# Substitutions in a minibinder designed against a Pseudomonas phage tail assembly chaperone

The target is a phage tail assembly chaperone from Pseudomonas, and the sequence used here may represent one domain of the protein. Its binding site is a largely helical surface in which nonpolar side chains lie among charged and polar ones.

Target sequence: MPKISIQQKPTFKQDVEIPQVGGPAVKVPFTFNFLTRDQIAEFVDDEMNHGRELADVIRDGDATVKDLTARSVEFQVKQLKQIIAGWGFDDELNDENIRALVCSAANVPDTIVAAYKNAYQGARQGN

Starting design, a 64-residue minibinder: MTKEFQIEVNIADVKYKSKNFEIMLWLVKIADDGADMAENFRQAEKSLSQAKEAFKALKDTVYS

Predicted structure:
Amino acid sequence: MPKISIQQKPTFKQDVEIPQVGGPAVKVPFTFNFLTRDQIAEFVDDEMNHGRELADVIRDGDATVKDLTARSVEFQVKQLKQIIAGWGFDDELNDENIRALVCSAANVPDTIVAAYKNAYQGARQGN
Amino acid sequence: MTKEFQIEVNIADVKYKSKNFEIMLWLVKIADDGADMAENFRQAEKSLSQAKEAFKALKDTVYS
Repeated sequence: MPKISIQQKPTFKQDVEIPQVGGPAVKVPFTFNFLTRDQIAEFVDDEMNHGRELADVIRDGDATVKDLTARSVEFQVKQLKQIIAGWGFDDELNDENIRALVCSAANVPDTIVAAYKNAYQGARQGN
Repeated sequence: MTKEFQIEVNIADVKYKSKNFEIMLWLVKIADDGADMAENFRQAEKSLSQAKEAFKALKDTVYS
């Protein structure tokens, strides 16, 4: 007799094709979080609010490239902290190294988030 | 404000509104039940309409 639990699986695994300078992309295994309804709402709201903020700053003509970059770094760090439960980089998964990744690897944060979104529903249904 | 600057503002707005539509489509894809699905479609339709209005504003500026 199968047992049915009200507790949902908290994570799923997904390989992400990480771009590299001067070579082909490398598959890095990630462990990603499933989000509760409230956490999904926060994740979506943060992304929409970030987009609006950047558009408003451009409209006003007040911000520098440095300011826009700093806002984007803080946003991407928050996104990655929400969705990553584990990663196959040699570096320890912690706040310092997440920030280092965002600051040093131009298109990698967006690649990770896109892979997460693309894999989410299929992973949930396979559970 | 110059026409060239207004075009850049309009392009930024189109990009932002188009991204919102993409996000809402992701929510449709991952909806948990029929009530969530219906609400997520409603929000996606709203986001699409806002993107269309932003695109119209860009065209109006270009042809002004």

In the starting model, the binder lays its first helix along the site. The early turns of this helix meet target I58 and R59, the middle crosses target V44, E47, M48, G51 and R52, and the end reaches target I40, K117, Y120 and Q121. Aspartates in the binder's following loop and second helix pair with target R37 and R124.

All structures and effects on binding described here are computed predictions, not measurements. Each mutant carries one substitution in the current lead, meaning the best design up to that point, and is compared with it.

Mutant 1. Relative to the starting design, K to Y at position 17 is predicted to make a better binder of the target. The lysine, in the first helix, has no steady contact with the target, whereas the tyrosine forms a hydrogen bond with target R52. Elsewhere, binder E8 comes to rest against target I58, while binder Y16 and W26 lose touch with target A55 and F43, respectively. The gain may reflect the new hydrogen bond, the removal of a positive charge near an arginine, or both. This mutant becomes the current lead.

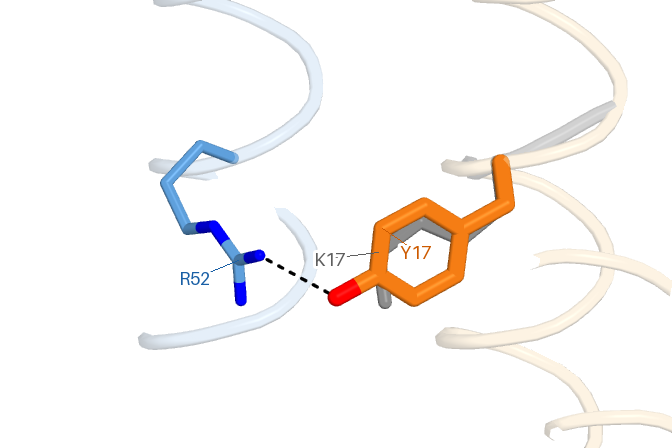
K to Y at binder position 17 beside target R52, with the old side chain in gray, the new one in orange and the target residue in blue. Only one of the repeated predictions is pictured each time, with dashes for its possible hydrogen bonds; only those that persist from model to model count as bonds in the text.

Mutant 2. With L to I at position 27, predicted affinity for the target goes down. Both side chains, late in the first helix, lie against target V44. Binder M24 gains contact with target M48, but binder E8 leaves target I58 and binder D32 loses its salt bridge to target R37. Isoleucine branches closer to the backbone than leucine, which may shift how the helix sits even though the local contact survives. L27 is retained.

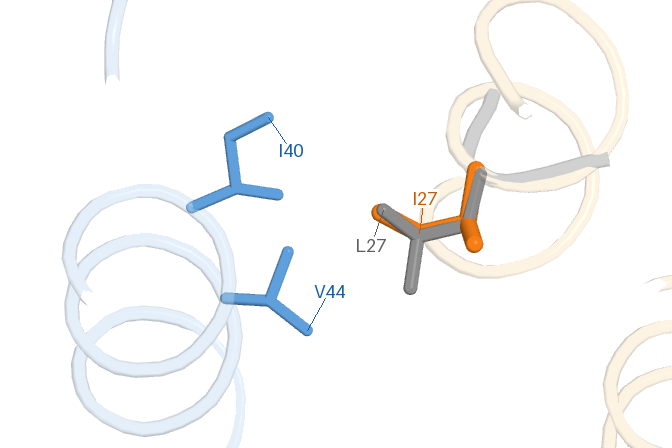
L to I at binder position 27, with target I40 and V44.

Mutant 3. The variant with K to R at position 29 is expected to bind on par with the current lead. Near the end of the first helix, the lysine rests against target Q121, while the arginine instead forms a hydrogen bond with target N118. Binder E8 also parts from target I58. One long, positive side chain appears to serve about as well as the other, so a new hydrogen bond need not bring a net gain. The lead keeps K29.

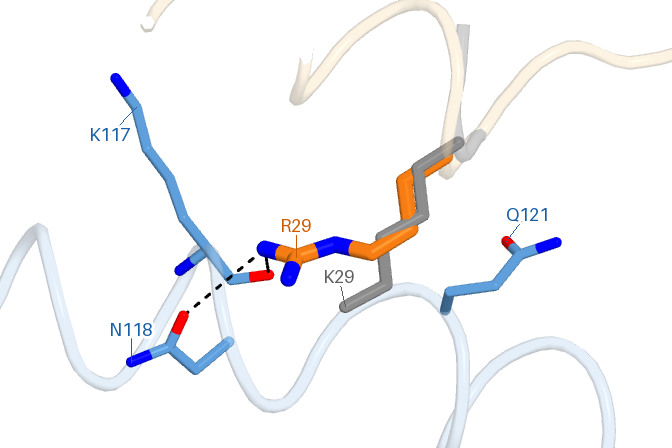
K to R at binder position 29, with target K117, N118 and Q121.

Mutant 4. Built from the current lead, the variant with D to L at position 13 is predicted to be much the weaker binder. The aspartate, in the first helix, forms a salt bridge with target R59. The mutant cannot be placed reliably on the target, so the leucine's contacts are unknown. Leucine offers an arginine neither an opposite charge nor a side-chain hydrogen bond acceptor, which suggests that the salt bridge helps anchor this part of the helix. D13 stays.

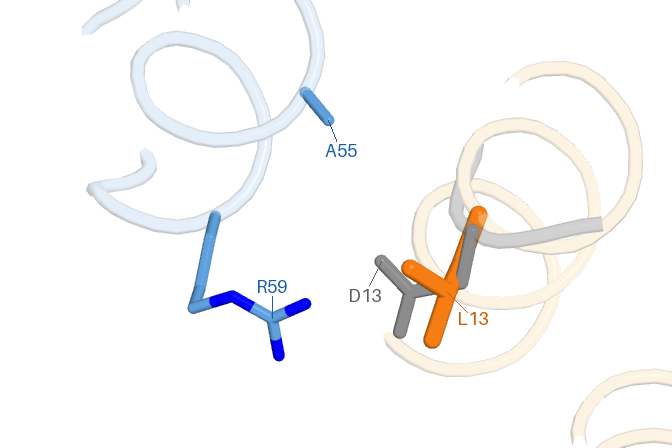
D to L at binder position 13, with the variant laid onto the earlier design's pose beside target A55 and R59.

Mutant 5. With Y to T at position 16, the binder is modelled as gripping the target less tightly. The tyrosine, midway along the first helix, lies across target G51 and R52. Threonine trades this packing for a hydrogen bond to the backbone of G51, and binder A12 loses contact with target I58. A glycine leaves room on a helix surface for a partner's side chain, and the short, branched threonine probably covers that space less well. The substitution is not carried forward.

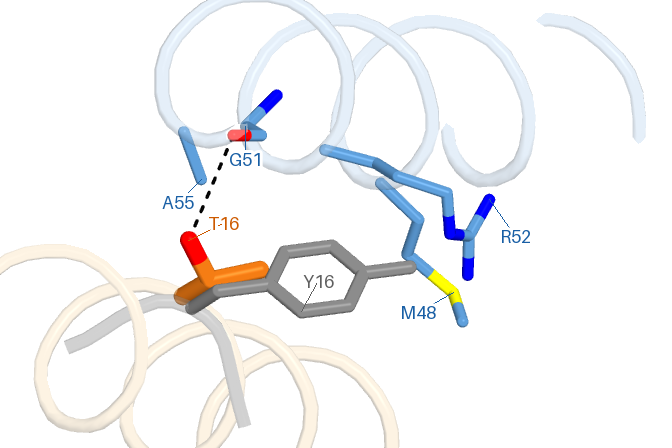
Y to T at binder position 16, with target M48, G51, R52 and A55.

Mutant 6. If the binder changes from I to Q at position 30, its complex with the target is predicted to form far less readily. At the end of the first helix, the isoleucine nestles against target I40 and Y120, and its backbone accepts a hydrogen bond from target R124. Glutamine keeps only the contact with Y120. Its polar amide is probably a poor match for this nonpolar patch, and looser packing may in turn displace the backbone from R124. I30 is retained.

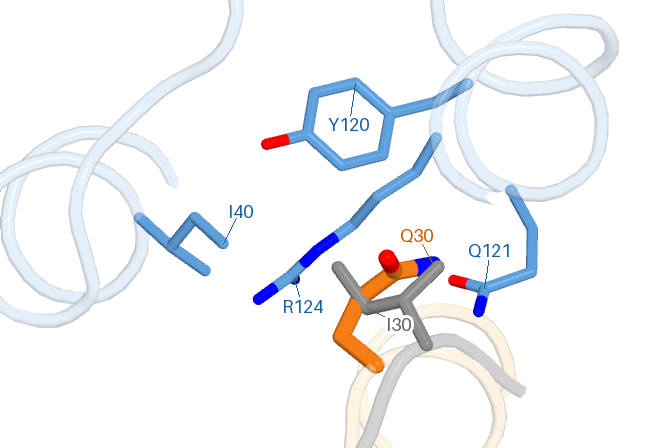
I to Q at binder position 30, with target I40, Y120, Q121 and R124.

Mutant 7. Relative to the current lead, N to Y at position 20 is predicted to make a much poorer binder. Both residues reach from the middle of the first helix to target M48. In the mutant, binder W26 gains contact with target F43 and binder E8 loses contact with target I58. These small changes do not explain so large a drop, although the ring may be too bulky for the space that asparagine occupies. The lead keeps N20.

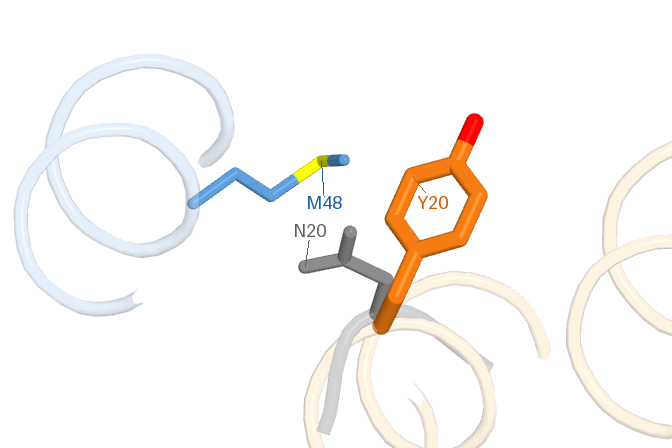
N to Y at binder position 20, with target M48.

Mutant 8. With I to D at position 30, computed affinity falls sharply. Whereas the isoleucine fits against target I40 and Y120, the aspartate mutant has no dependable bound arrangement. Burying a carboxylate at this patch would mean stripping water from a charged group, which is costly. Together with the glutamine result, this suggests that the position needs a hydrophobic side chain, even with target arginines nearby. The substitution is set aside.

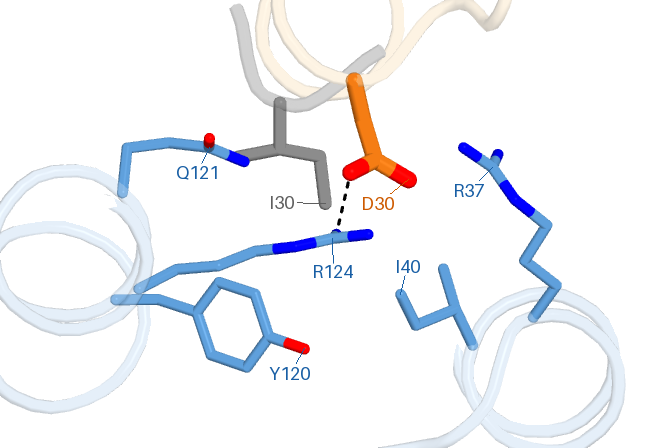
I to D at binder position 30, with target R37, I40, Y120, Q121 and R124.

Mutant 9. The variant with Y to F at position 16 is expected to bind about as strongly as the current lead. Phenylalanine covers target G51 and R52 just as tyrosine does. The two differ only by a hydroxyl group, which therefore seems to add little here, with the useful contribution coming from packing. The lead keeps Y16.

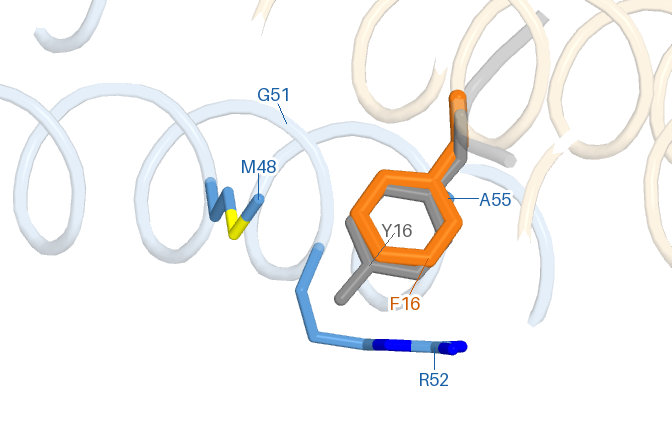
Y to F at binder position 16, with target M48, G51, R52 and A55.

Mutant 10. Made from the current lead, the variant with A to I at position 31 is the weaker binder in the prediction. The alanine, in the loop after the first helix, only grazes target R124, and the isoleucine finds no steady partner. The backbone hydrogen bond between binder I30 and target R124 disappears, as do the distant contacts of binder F5 with target G61 and binder E8 with target I58. In exchange, binder W26 meets target F43 and the backbone of binder K29 bonds to target Q121. A bulky, branched residue may reshape the turn and thereby tilt the helix. A31 stays.

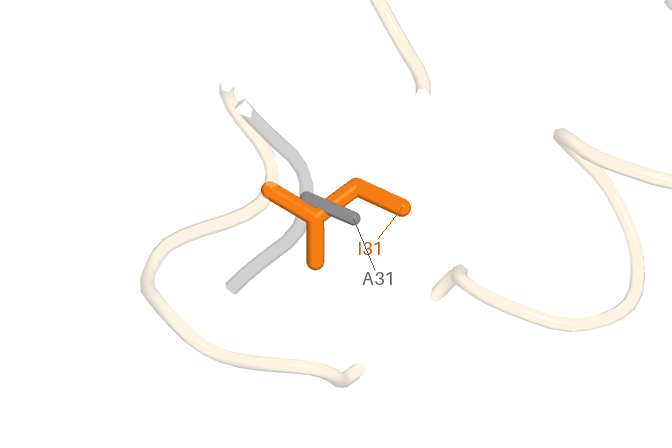
A to I at binder position 31, with no target residue close enough to be drawn.

Mutant 11. With I to L at position 23, the binder is predicted to hold the target less tightly. Either side chain, in the first helix, touches target V44, E47 and M48. However, binder K19 loses its salt bridge with target E47, while also moving away from the like charge of target K117. Binder E8 leaves target I58, and binder W26 gains target F43. Because these isomers are both hydrophobic, the cost probably comes from shape and its effect on neighbouring contacts. I23 is retained.

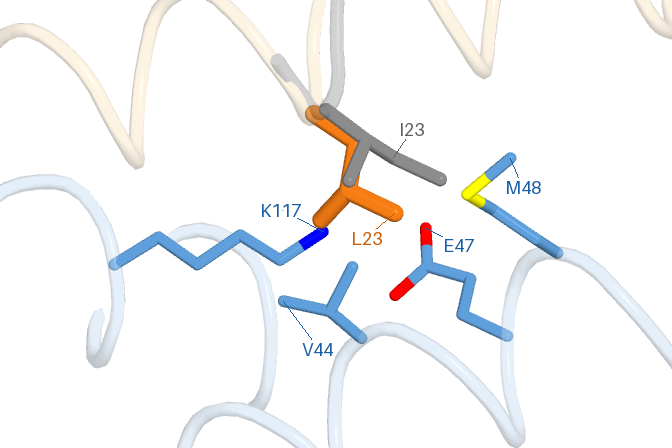
I to L at binder position 23, with target V44, E47, M48 and K117.

Mutant 12. If the binder changes from K to E at position 59, the complex is expected to form about as readily. This position lies in the binder's second helix, where neither residue makes a lasting contact with the target. Even a charge reversal appears to matter little when the side chain has no partner across the interface. The lead is unchanged.

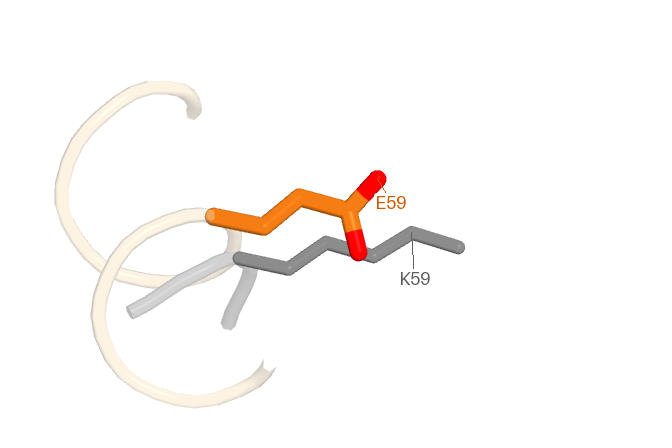
K to E at binder position 59, with no target residue near enough to be shown.

Mutant 13. Compared with the current lead, I to G at position 23 is predicted to give a far poorer binder. The side chain that touched target V44, E47 and M48 is removed altogether, and the binder's position on the target becomes uncertain. Glycine would leave a gap at the centre of the interface, and its flexibility also tends to destabilize helices. Either effect could contribute, and the substitution is dropped.

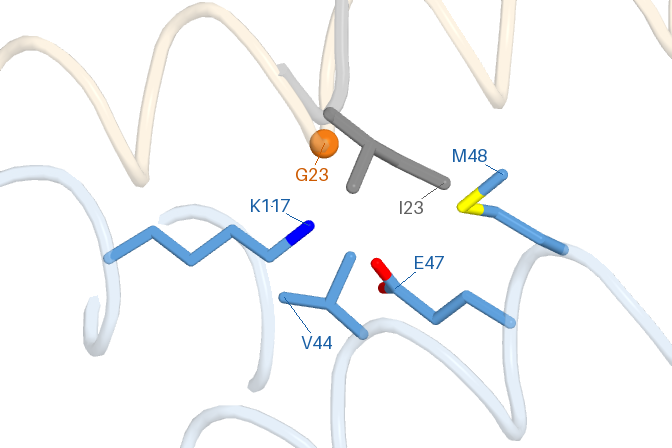
I to G at binder position 23, with target V44, E47, M48 and K117.

Mutant 14. With W to Y at position 26, predicted affinity drops steeply. The tryptophan, late in the first helix, presses against target K117 and Y120 and donates a hydrogen bond to the backbone of K117. The tyrosine mutant yields no trustworthy model of the complex. Although tyrosine is also aromatic and can donate a hydrogen bond, its smaller ring and differently placed donor probably cannot fill both roles here. W26 stays.

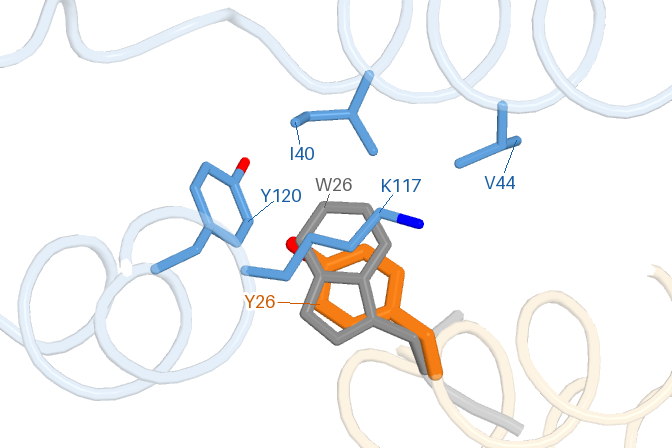
W to Y at binder position 26, with target I40, V44, K117 and Y120.

Mutant 15. The variant with I to Y at position 23 is expected to bind much more weakly than the current lead. Isoleucine fits among target V44, E47 and M48, but with tyrosine the binder cannot be positioned with confidence. The large ring and its polar tip may not fit the same space. Since glycine and leucine also fare worse, the position seems to select for both size and shape. The lead keeps I23.

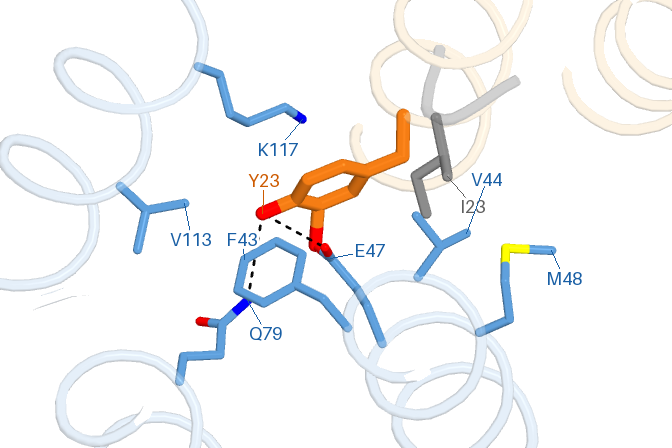
I to Y at binder position 23, with target F43, V44, E47, M48, Q79, V113 and K117.

Mutant 16. Built from the current lead, the variant with F to H at position 5 is predicted to be the stronger binder. Near the start of the first helix, the phenylalanine leans on G61 in a target loop. Histidine instead forms a hydrogen bond with the backbone of target I58, and binder V9 gains contact with that same residue. Backbone carbonyls near the end of a helix often lack partners within it, so a smaller ring that can donate a hydrogen bond plausibly suits this spot. This mutant, carrying both H5 and Y17, becomes the current lead.

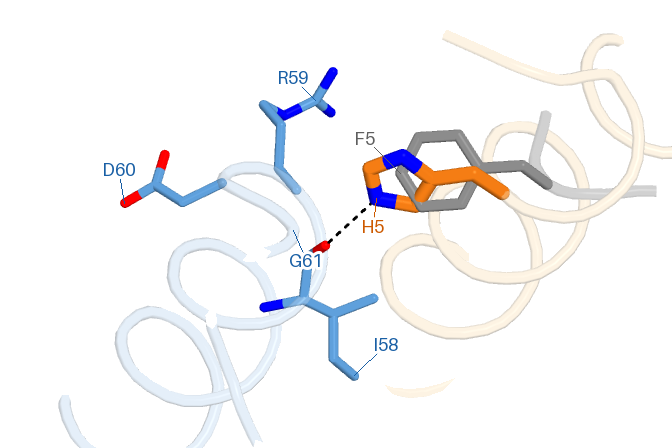
F to H at binder position 5, with target I58, R59, D60 and G61.

Mutant 17. With Y to F at position 16, now made in the lead containing H5, the binder is modelled as gripping the target about as tightly. Both rings lie over target G51 and R52. The hydrogen bond between binder Y17 and target R52, which is not a steady feature of the current lead, reappears without a clear benefit. As in mutant 9, the hydroxyl at position 16 seems dispensable. Y16 is retained.

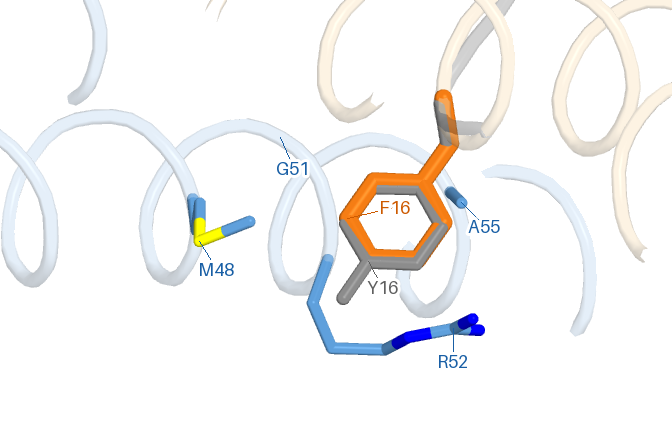
Y to F at binder position 16, beside target M48, G51, R52 and A55.

Mutant 18. If the binder changes from Y to Q at position 16, the complex is predicted to form about as readily. Glutamine preserves the tyrosine's packing against target G51 and R52, so an aromatic ring appears unnecessary. Threonine, tested in the previous lead, loses this packing and fares worse, which suggests that what matters is enough reach to lie across these residues. The lead is unchanged.

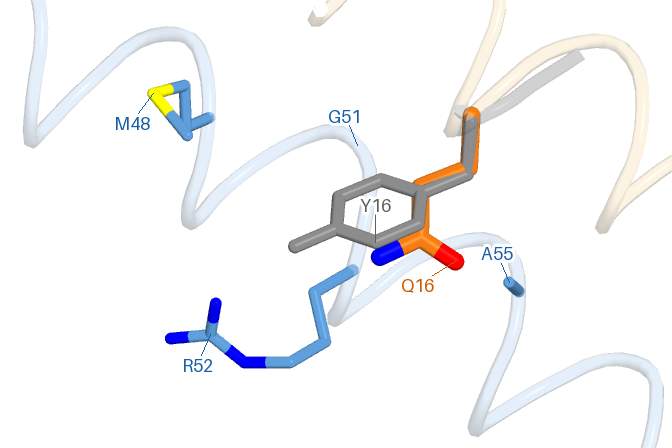
Y to Q at binder position 16, with target M48, G51, R52 and A55.

Mutant 19. Relative to the current lead containing H5, W to Y at position 26 is predicted to make a much poorer binder. Tyrosine still touches target K117 but lacks the tryptophan's hydrogen bond to that residue's backbone and its contact with target Y120. Binder K19 also loses its salt bridge to target E47, and binder I30 separates from target I40. The outcome agrees with mutant 14 and suggests that tryptophan helps seat the helix on both sides of its own position. The substitution is not adopted.

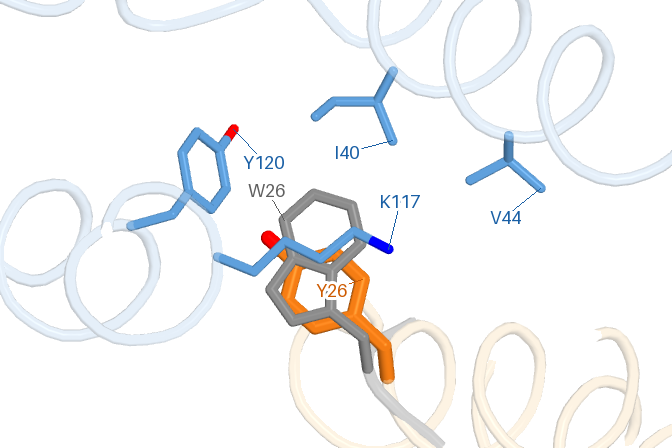
W to Y at binder position 26, beside target I40, V44, K117 and Y120.

The best design of the series is mutant 16, which differs from the start by F to H at position 5 and K to Y at position 17. It is predicted to bind far better than the starting design, and its interface is modelled with confidence.

Final sequence: MTKEHQIEVNIADVKYYSKNFEIMLWLVKIADDGADMAENFRQAEKSLSQAKEAFKALKDTVYS

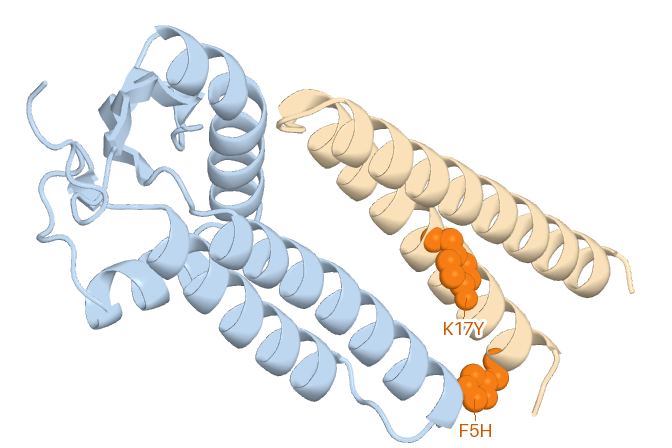
The whole final complex, with the target in pale blue, the binder in pale orange and the side chains that differ from the start as orange spheres.

For this target, the predictions favor a long helix with a closely fitted hydrophobic patch. On the binder, that means isoleucine at position 23 against target V44, E47 and M48, tryptophan at 26 against target K117 and Y120, leucine at 27 against target V44, and isoleucine at 30 against target I40 and Y120. They also favor aspartate at 13, paired with target R59. In the final model, binder K19 pairs with target E47, binder D32 with target R37 and R124, and binder D36 with target R37, although no mutant tests these salt bridges directly.

Earlier in the helix, the predictions favor histidine over phenylalanine at position 5, where it can bond to the target backbone. They favor tyrosine over lysine at 17, near target R52, though the hydrogen bond between the two comes and goes among the models. Position 16 accepts tyrosine, phenylalanine or glutamine, each long enough to cover target G51 and R52. Arginine at binder position 29 and glutamate at binder position 59 make little predicted difference.

The predictions argue against replacing the acid at position 13 with leucine, placing polar or charged residues at 30, and adding bulk at 20, 23 or 31. They likewise disfavor shrinking position 16 to threonine or 23 to glycine. Within the hydrophobic patch, even conservative substitutions call for caution, since exchanging leucine and isoleucine at 23 or 27 lowers predicted affinity, and tyrosine in place of tryptophan at 26 lowers it greatly.